# Designing a minibinder for the fission yeast protein C11E3.12

The target is the mitochondrial NADH-ubiquinone oxidoreductase 24 kDa subunit homolog C11E3.12 from Schizosaccharomyces pombe.

Target sequence: MKPIRFFKPENLQLAKAILARYPLRFQSAALVPLLDLAQRQHGTWIPPTAMYEIASLAGVSIDYVHSLILAYPNDFFWRPKKPRVRICNSWMCQQAAEEQGNSNWDSQCRSVATKYGFDVENTGCLGNCFQGPAMWINDKIYGVNTKEKLVDIMEALTQKKN

Starting binder sequence: GLTVEEFDEKIYEAIEVLARRYQKKDPELYKKMFNVAVVFALAAFEESDDYSEVLNFLEEVKENPEEVLEKYEGKVSKTREEYEKRLPWLFR

Backbone model:
Amino acid sequence: MKPIRFFKPENLQLAKAILARYPLRFQSAALVPLLDLAQRQHGTWIPPTAMYEIASLAGVSIDYVHSLILAYPNDFFWRPKKPRVRICNSWMCQQAAEEQGNSNWDSQCRSVATKYGFDVENTGCLGNCFQGPAMWINDKIYGVNTKEKLVDIMEALTQKKN
Amino acid sequence: GLTVEEFDEKIYEAIEVLARRYQKKDPELYKKMFNVAVVFALAAFEESDDYSEVLNFLEEVKENPEEVLEKYEGKVSKTREEYEKRLPWLFR
């Protein structure tokens, strides 16, 4: 048996400090800051284990926590954002890949990204083609010129090893 | 054995099925189903070394959500005292 624990110790202490600002009858007022803290810890969404801990700490039903997430859909997400790679296929990035000996660069990137569970798209110029080959991984632009660098980036972003 | 991350993914899959079927059509029913699904999946995960029971429960949530709700609705804890009893490490 192992207890399910979402909050890291430092964030659990912050959560308790947030709750201490409110009387026990009004601890539901702490839910928005608690959801924000949980999403910041987890990255891009609030998973069920986080909702459970927040509901438990605030003394509310977990469906109430979920309803609050649904009420603020631009701020809180209960669905994992699908990780996405947008591979630049501009002429400049194709030239950069060819000059580096990577004539099948697009295919190699797709193979690696798919293996790590990323949705893969092609795109035109990303504004960083001078640093090519360029790609957008989630919401950040990278200049990636080796398969090994791409694997390192994707392992770091997913915390998975393949 | 399931990691907590894998478990969150499995619960999410079940909830997504419920959301697609019920969230817009009957939001109050969806809330009840959500609460039952998450609470009992988490309780079973904490208490069981045999994760097949947890996974079977989540499959039943996806396939027969109304039967799951009928069976478990009255057993879901909603009070601070009950949470403190089940999860004492969160409060101490």

Every structure and binding outcome here is predicted from a model of the interface, not measured.

## The target's N-terminus and the surface around Tyr52

Step 1. What do the binder edits F45Y and L87R do to the starting design?

Result: The pair is expected to help. Binder Leu87 rests against target Tyr52, whereas Arg87 reaches target Pro3 and hydrogen-bonds to the Ile4 backbone, something leucine's side chain cannot do. Binder Tyr45 keeps touching target Ile4 but leaves Lys2. The new bond is a plausible cause, though neither edit is tested alone. This variant becomes the baseline, the best design so far, on which further edits build.

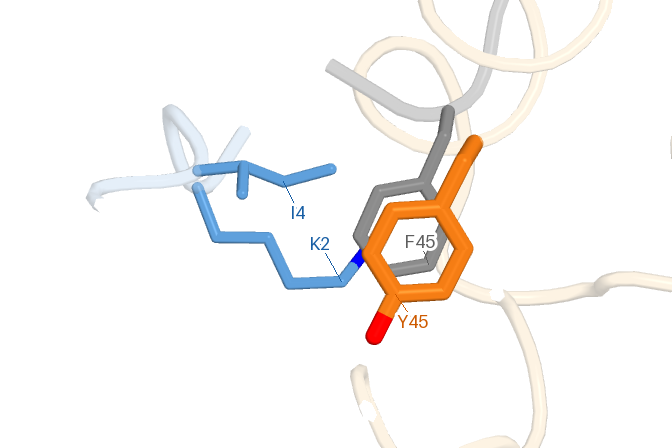
F45Y beside target Lys2 and Ile4, with the old side chain gray, the new one orange and target residues blue. The close-ups each come from a single predicted structure, whose polar contacts are dashed; the description keeps to bonds found in a majority of the models.

Step 2. How does the baseline respond to D8F, Y83M and R92G?

Result: It is predicted to bind far more weakly, so the edits are dropped. Binder Asp8 hydrogen-bonds to both the side chain and backbone of target Thr49, which a phenyl ring cannot do. That may outweigh changing binder Tyr83, against target Tyr52, or the binder's barely engaged Arg92. The variant cannot be placed reliably, leaving its contacts unknown.

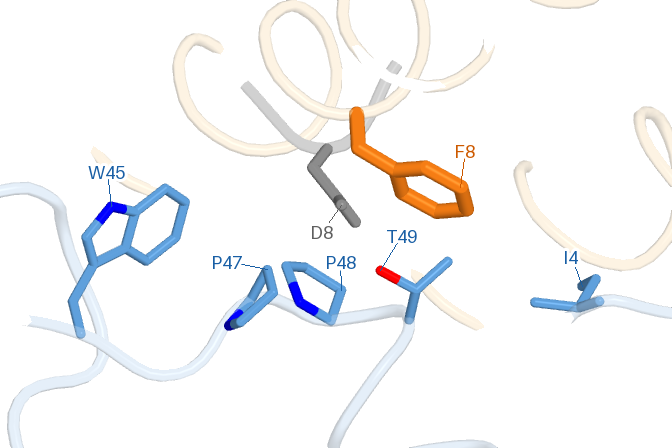
D8F near target Pro47, Pro48 and Thr49.

Step 3. What happens with R80A and W89E?

Result: These edits are expected to hurt badly, and the baseline stands. Binder Arg80 hydrogen-bonds to the backbone of target Ala55 and Val60, while binder Trp89 lies against target Pro3 and Arg5. Neither replacement holds a lasting contact. Alanine lacks arginine's reach and glutamate lacks tryptophan's broad face, so either loss could matter.

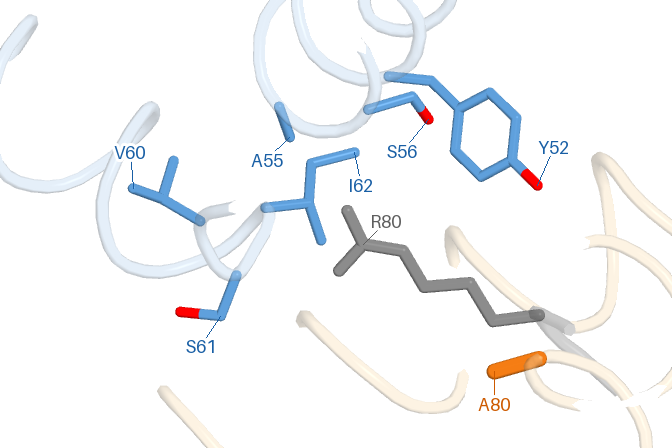
R80A with target Tyr52, Ala55 and Val60.

Step 4. Where do V4I, F7L and L90R leave the design?

Result: Predicted binding is about the same, and the edits are not kept. Binder Ile4 adds contact with target Thr49, which the smaller Leu7 gives up. Binder Arg90 trades leucine's contacts with target Leu12, Glu53 and Leu57 for hydrogen bonds to the backbone of target Leu19 and Tyr22. The gains and losses may cancel.

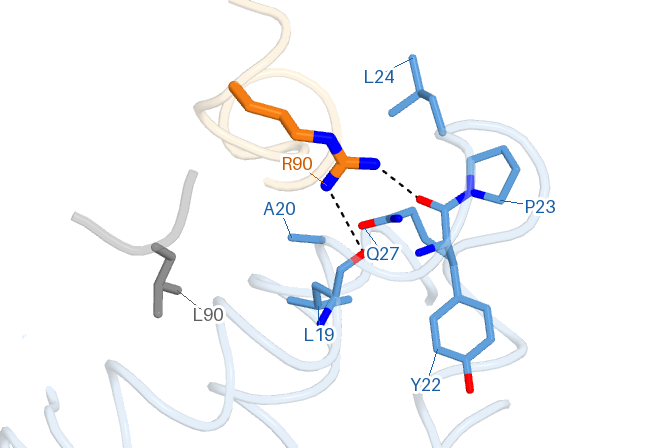
L90R near target Leu19, Ala20 and Tyr22, with the old binder overlaid on the new pose.

Step 5. What follows from R80E, R87L and F91Y?

Result: The variant is predicted to bind more weakly and is set aside. Binder Glu80 loses the bonds to target Ala55 and Val60, and binder Leu87 loses the bond to target Ile4. Backbone carbonyls need hydrogen-bond donors, which neither side chain offers. Binder Tyr91 gains a bond to target Ser56, apparently too little to compensate.

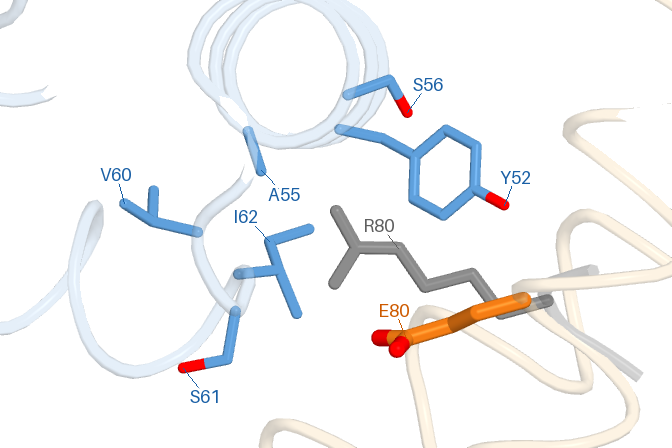
R80E alongside target Tyr52, Ala55 and Val60.

## Around the target helix carrying His66

Step 6. How do D8W, F34T and Y51K fare together?

Result: Far weaker binding is predicted, and the baseline stays. The model finds no dependable arrangement, so only the old contacts offer clues. Tryptophan cannot reproduce binder Asp8's bonds to target Thr49, and threonine is probably too small to fill binder Phe34's place among target Met51, Ile62, Asp63 and His66. Binder Tyr51 has no stable contact to lose.

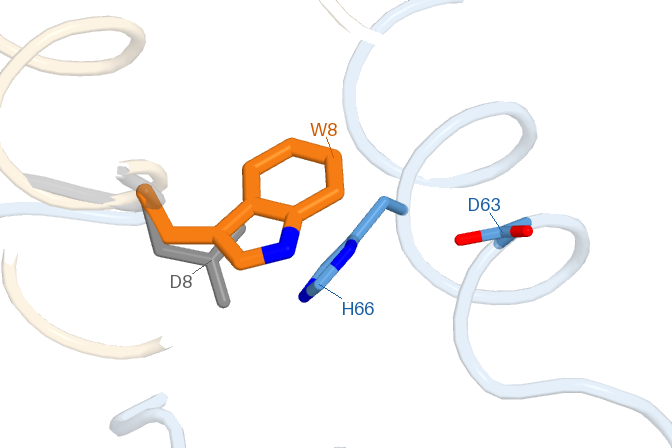
D8W with target Asp63 and His66, the old binder superimposed on the new pose.

Step 7. What is the effect of Y30T with W89E?

Result: The combination is expected to hurt greatly and is discarded. In the baseline, binder Tyr30 both touches and hydrogen-bonds to target His66, while binder Trp89 covers target Pro3 and Arg5. Removing large rings from separate patches could loosen both, but the new pose is too uncertain to show this.

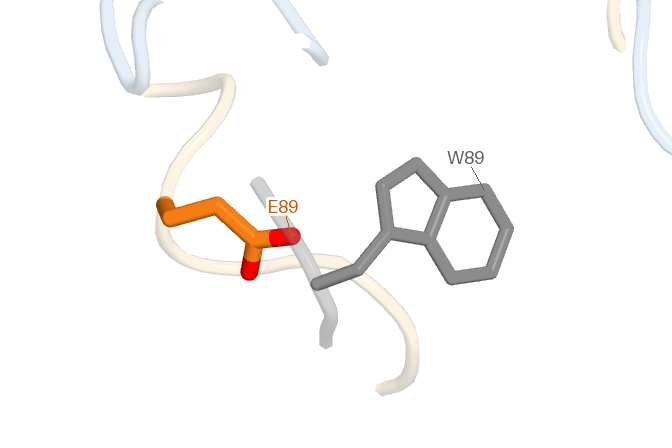
W89E with the old binder overlaid on the new pose and no target residue near enough to draw.

Step 8. What do Q23L, P27R and K31L change?

Result: This design is predicted to bind more tightly and becomes the baseline. Binder Leu23 settles against target Leu70, which glutamine only grazes. Binder Arg27 also reaches Leu70 and hydrogen-bonds to the backbone of target Ser67, where proline makes no lasting contact. Binder Leu31 keeps target Asp63 and adds His66. Better coverage of this helix, especially its hydrophobic leucine, may explain the shared gain.

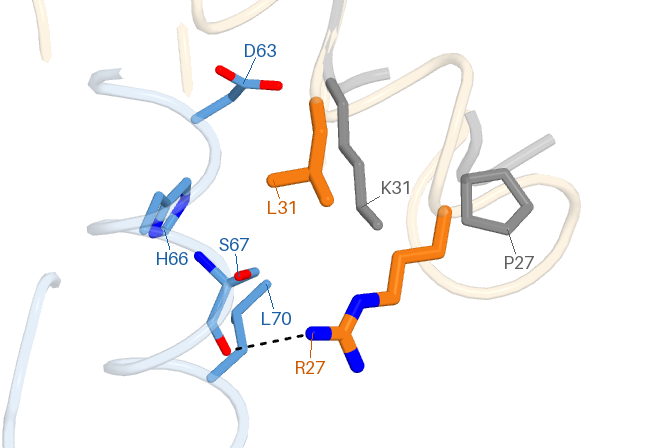
K31L and P27R facing target Asp63, His66, Ser67 and Leu70.

Step 9. How does the design take F34W and R87W?

Result: It is predicted to bind much more weakly, so neither edit stays. Binder Trp34 retains phenylalanine's neighbors and adds a hydrogen bond to target His66. Binder Trp87 touches target Pro3 and Tyr52 but loses the bond to the Ile4 backbone. That loss, or crowding by the larger rings, could contribute, though the contacts do not readily explain so large a drop.

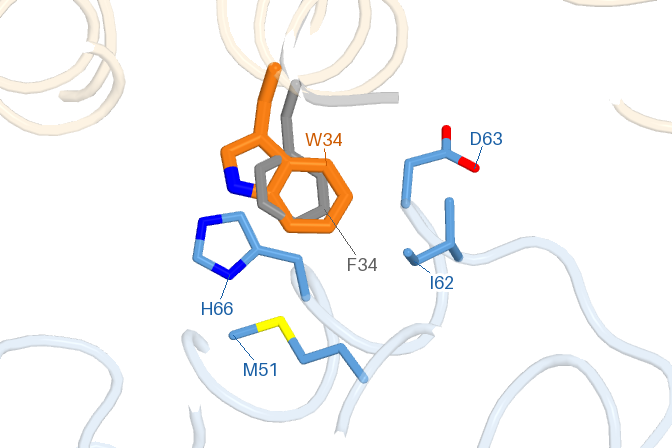
F34W among target Met51, Ile62, Asp63 and His66.

## Target Lys2, Tyr52 and Asp63

Step 10. What comes of A43E and Y51D?

Result: These edits are expected to help slightly, and both enter the baseline. Neither original residue engages the target consistently. Now binder Glu43 hydrogen-bonds to target Tyr52, and binder Asp51 forms a salt bridge with target Lys2. Water competes for such polar partners, which may be why the gain is small.

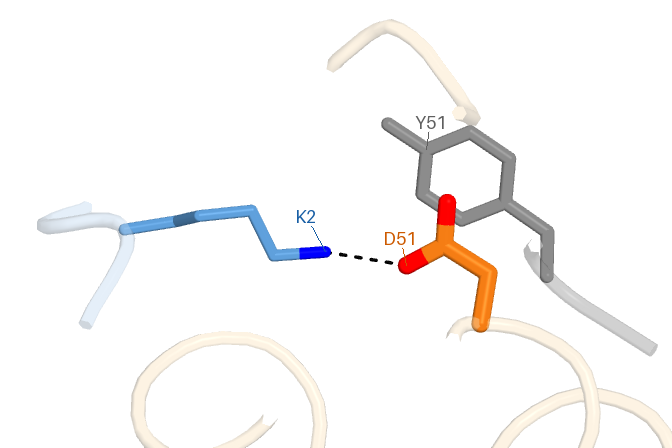
Y51D next to target Lys2.

Step 11. What about F7M and L31A?

Result: No real change in binding is predicted, and the baseline is retained. Binder Met7 loses phenylalanine's contact with target Ile4. Binder Ala31 still touches target Asp63 but falls short of His66 and Ser67. These lost contacts seem to contribute little, unless small gains elsewhere offset them.

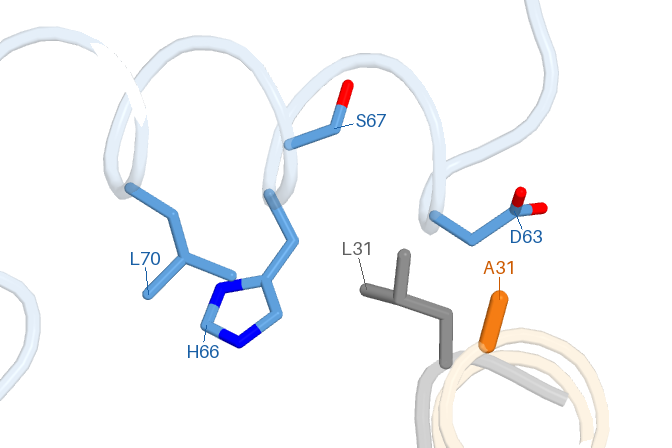
L31A opposite target Asp63, His66 and Ser67.

Step 12. How do L31V and R87V compare with the baseline?

Result: They are expected to hurt substantially and are left out. Binder Val31 keeps only target Asp63, just as alanine does in step 11, which points suspicion at the other edit. In this baseline, binder Arg87 hydrogen-bonds to target Ser56 and the Ile4 backbone while leaning on Tyr52. Valine is short and nonpolar, and makes neither bond. Still, a cost from Val31, whose branched shape suits helices poorly, cannot be excluded.

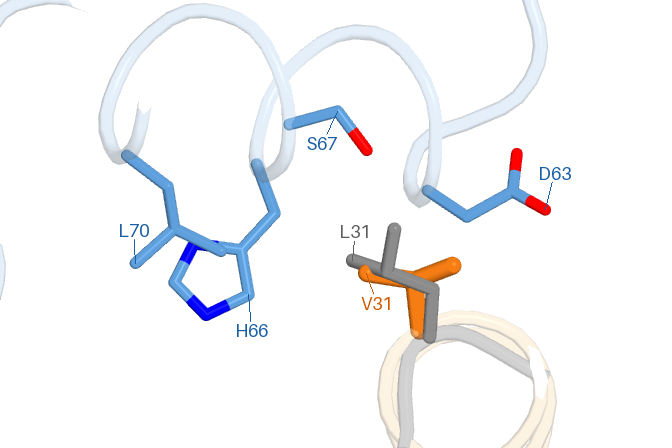
L31V beside target Asp63, His66 and Ser67.

Step 13. What happens when N35F joins Y83H?

Result: Predicted binding stays roughly level, so the baseline holds. Binder Phe35 meets target Ile62 and Asp63, as asparagine does. Binder His83 only brushes the surface that tyrosine covers between target Tyr52 and Val60, and loses the bond to the Val60 backbone. Either that tyrosine is less important than it looks, or other changes compensate.

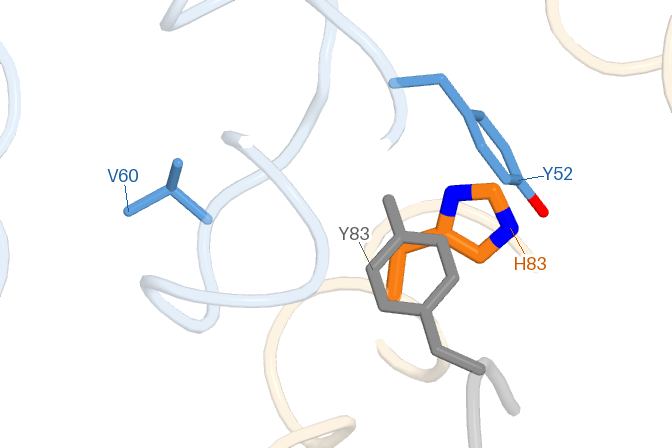
Y83H near target Tyr52 and Val60, with the old binder laid over the new pose.

## The target surfaces facing the binder's first two helices

Step 14. Where do E16W and L31N lead?

Result: The pair is expected to make little difference and is not adopted. Binder Trp16 replaces a salt bridge to target Arg79 with packing against Trp78 and Arg79, possibly an even trade. Binder Asn31 retains only target Asp63. The binder's first helix also picks up target Lys160 and Lys161, outside the usual site, which complicates the comparison.

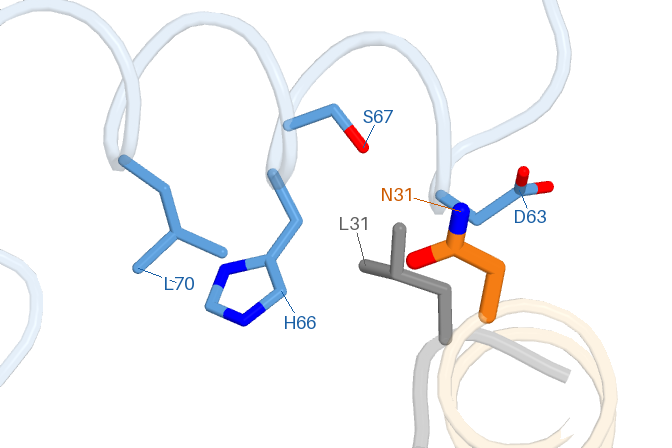
L31N with target Asp63, His66 and Ser67.

Step 15. What do V4Y and W89Q bring?

Result: Weaker binding is predicted, leaving the baseline in place. Binder Tyr4 hydrogen-bonds to the backbone of target Pro3 and Ile4, where valine hardly reaches. Binder Gln89, however, gives up tryptophan's contacts with target Met1, Pro3 and Arg5. Losing that broad ring probably costs more than the new bonds return.

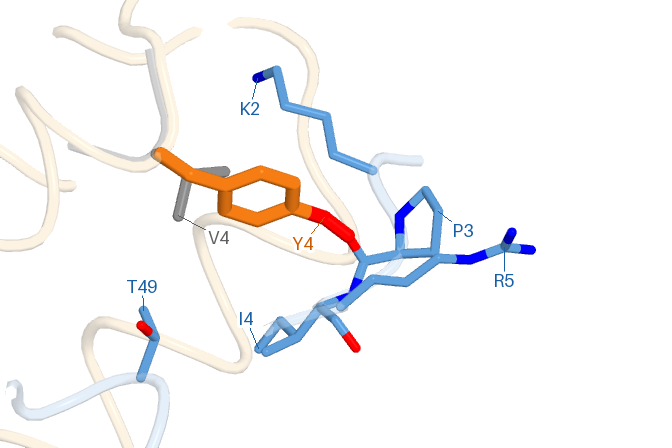
V4Y near target Pro3, Ile4 and Thr49.

Step 16. How do V4T, R27N and Y30Q play out?

Result: The variant is predicted to bind far more weakly and is not carried forward. Binder Thr4 touches target Thr49, but binder Asn27 and Gln30 let go of target Leu70 and His66, respectively. Binder Tyr12 and Ile15 also lose packing along the target loop from Trp78 to Pro80. The smaller side chains may unsettle this whole end of the interface.

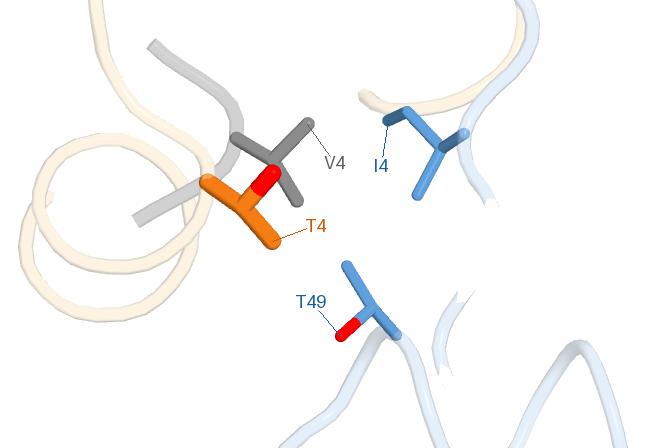
V4T beside target Ile4 and Thr49.

## The whole interface

The best design overall comes from step 10. It carries F45Y, L87R, Q23L, P27R, K31L, A43E and Y51D, and is predicted to bind far more tightly than the start.

Final binder sequence: GLTVEEFDEKIYEAIEVLARRYLKKDRELYLKMFNVAVVFALEAYEESDDDSEVLNFLEEVKENPEEVLEKYEGKVSKTREEYEKRRPWLFR

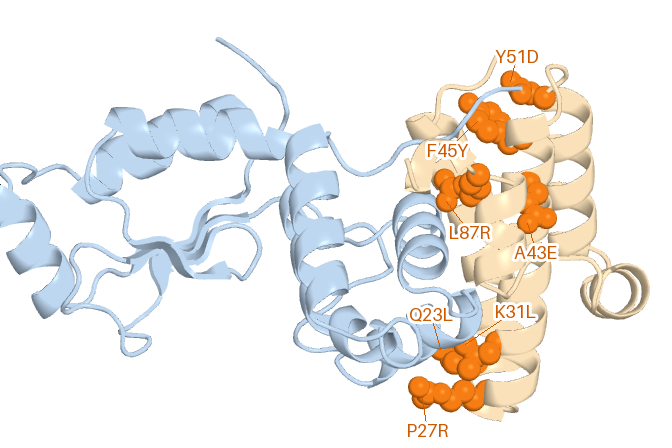
The final complex, with the target pale blue, the binder pale orange and side chains that differ from the start as orange spheres.

## What this target wants from a binder

The predictions favor long hydrogen-bond donors that reach the target's backbone, as binder Arg80 and Arg87 do, and a small acceptor, binder Asp8, at target Thr49. They also favor aromatic rings: binder Tyr30 and Phe34 around target His66, and binder Trp89 over target Pro3 and Arg5. Covering the target helix from Asp63 to Leu70 with binder Leu23, Arg27 and Leu31 is expected to help, with a smaller benefit from acidic residues facing target Lys2 and Tyr52.

Binder positions 7, 16, 31, 35 and 83 appear more tolerant, although the edits all come in groups, so each position's role is an inference. The predictions argue against bulky rings at binder position 8, replacing the arginines at 80 and 87, and exchanging the aromatics at 30, 34 and 89 for smaller polar side chains.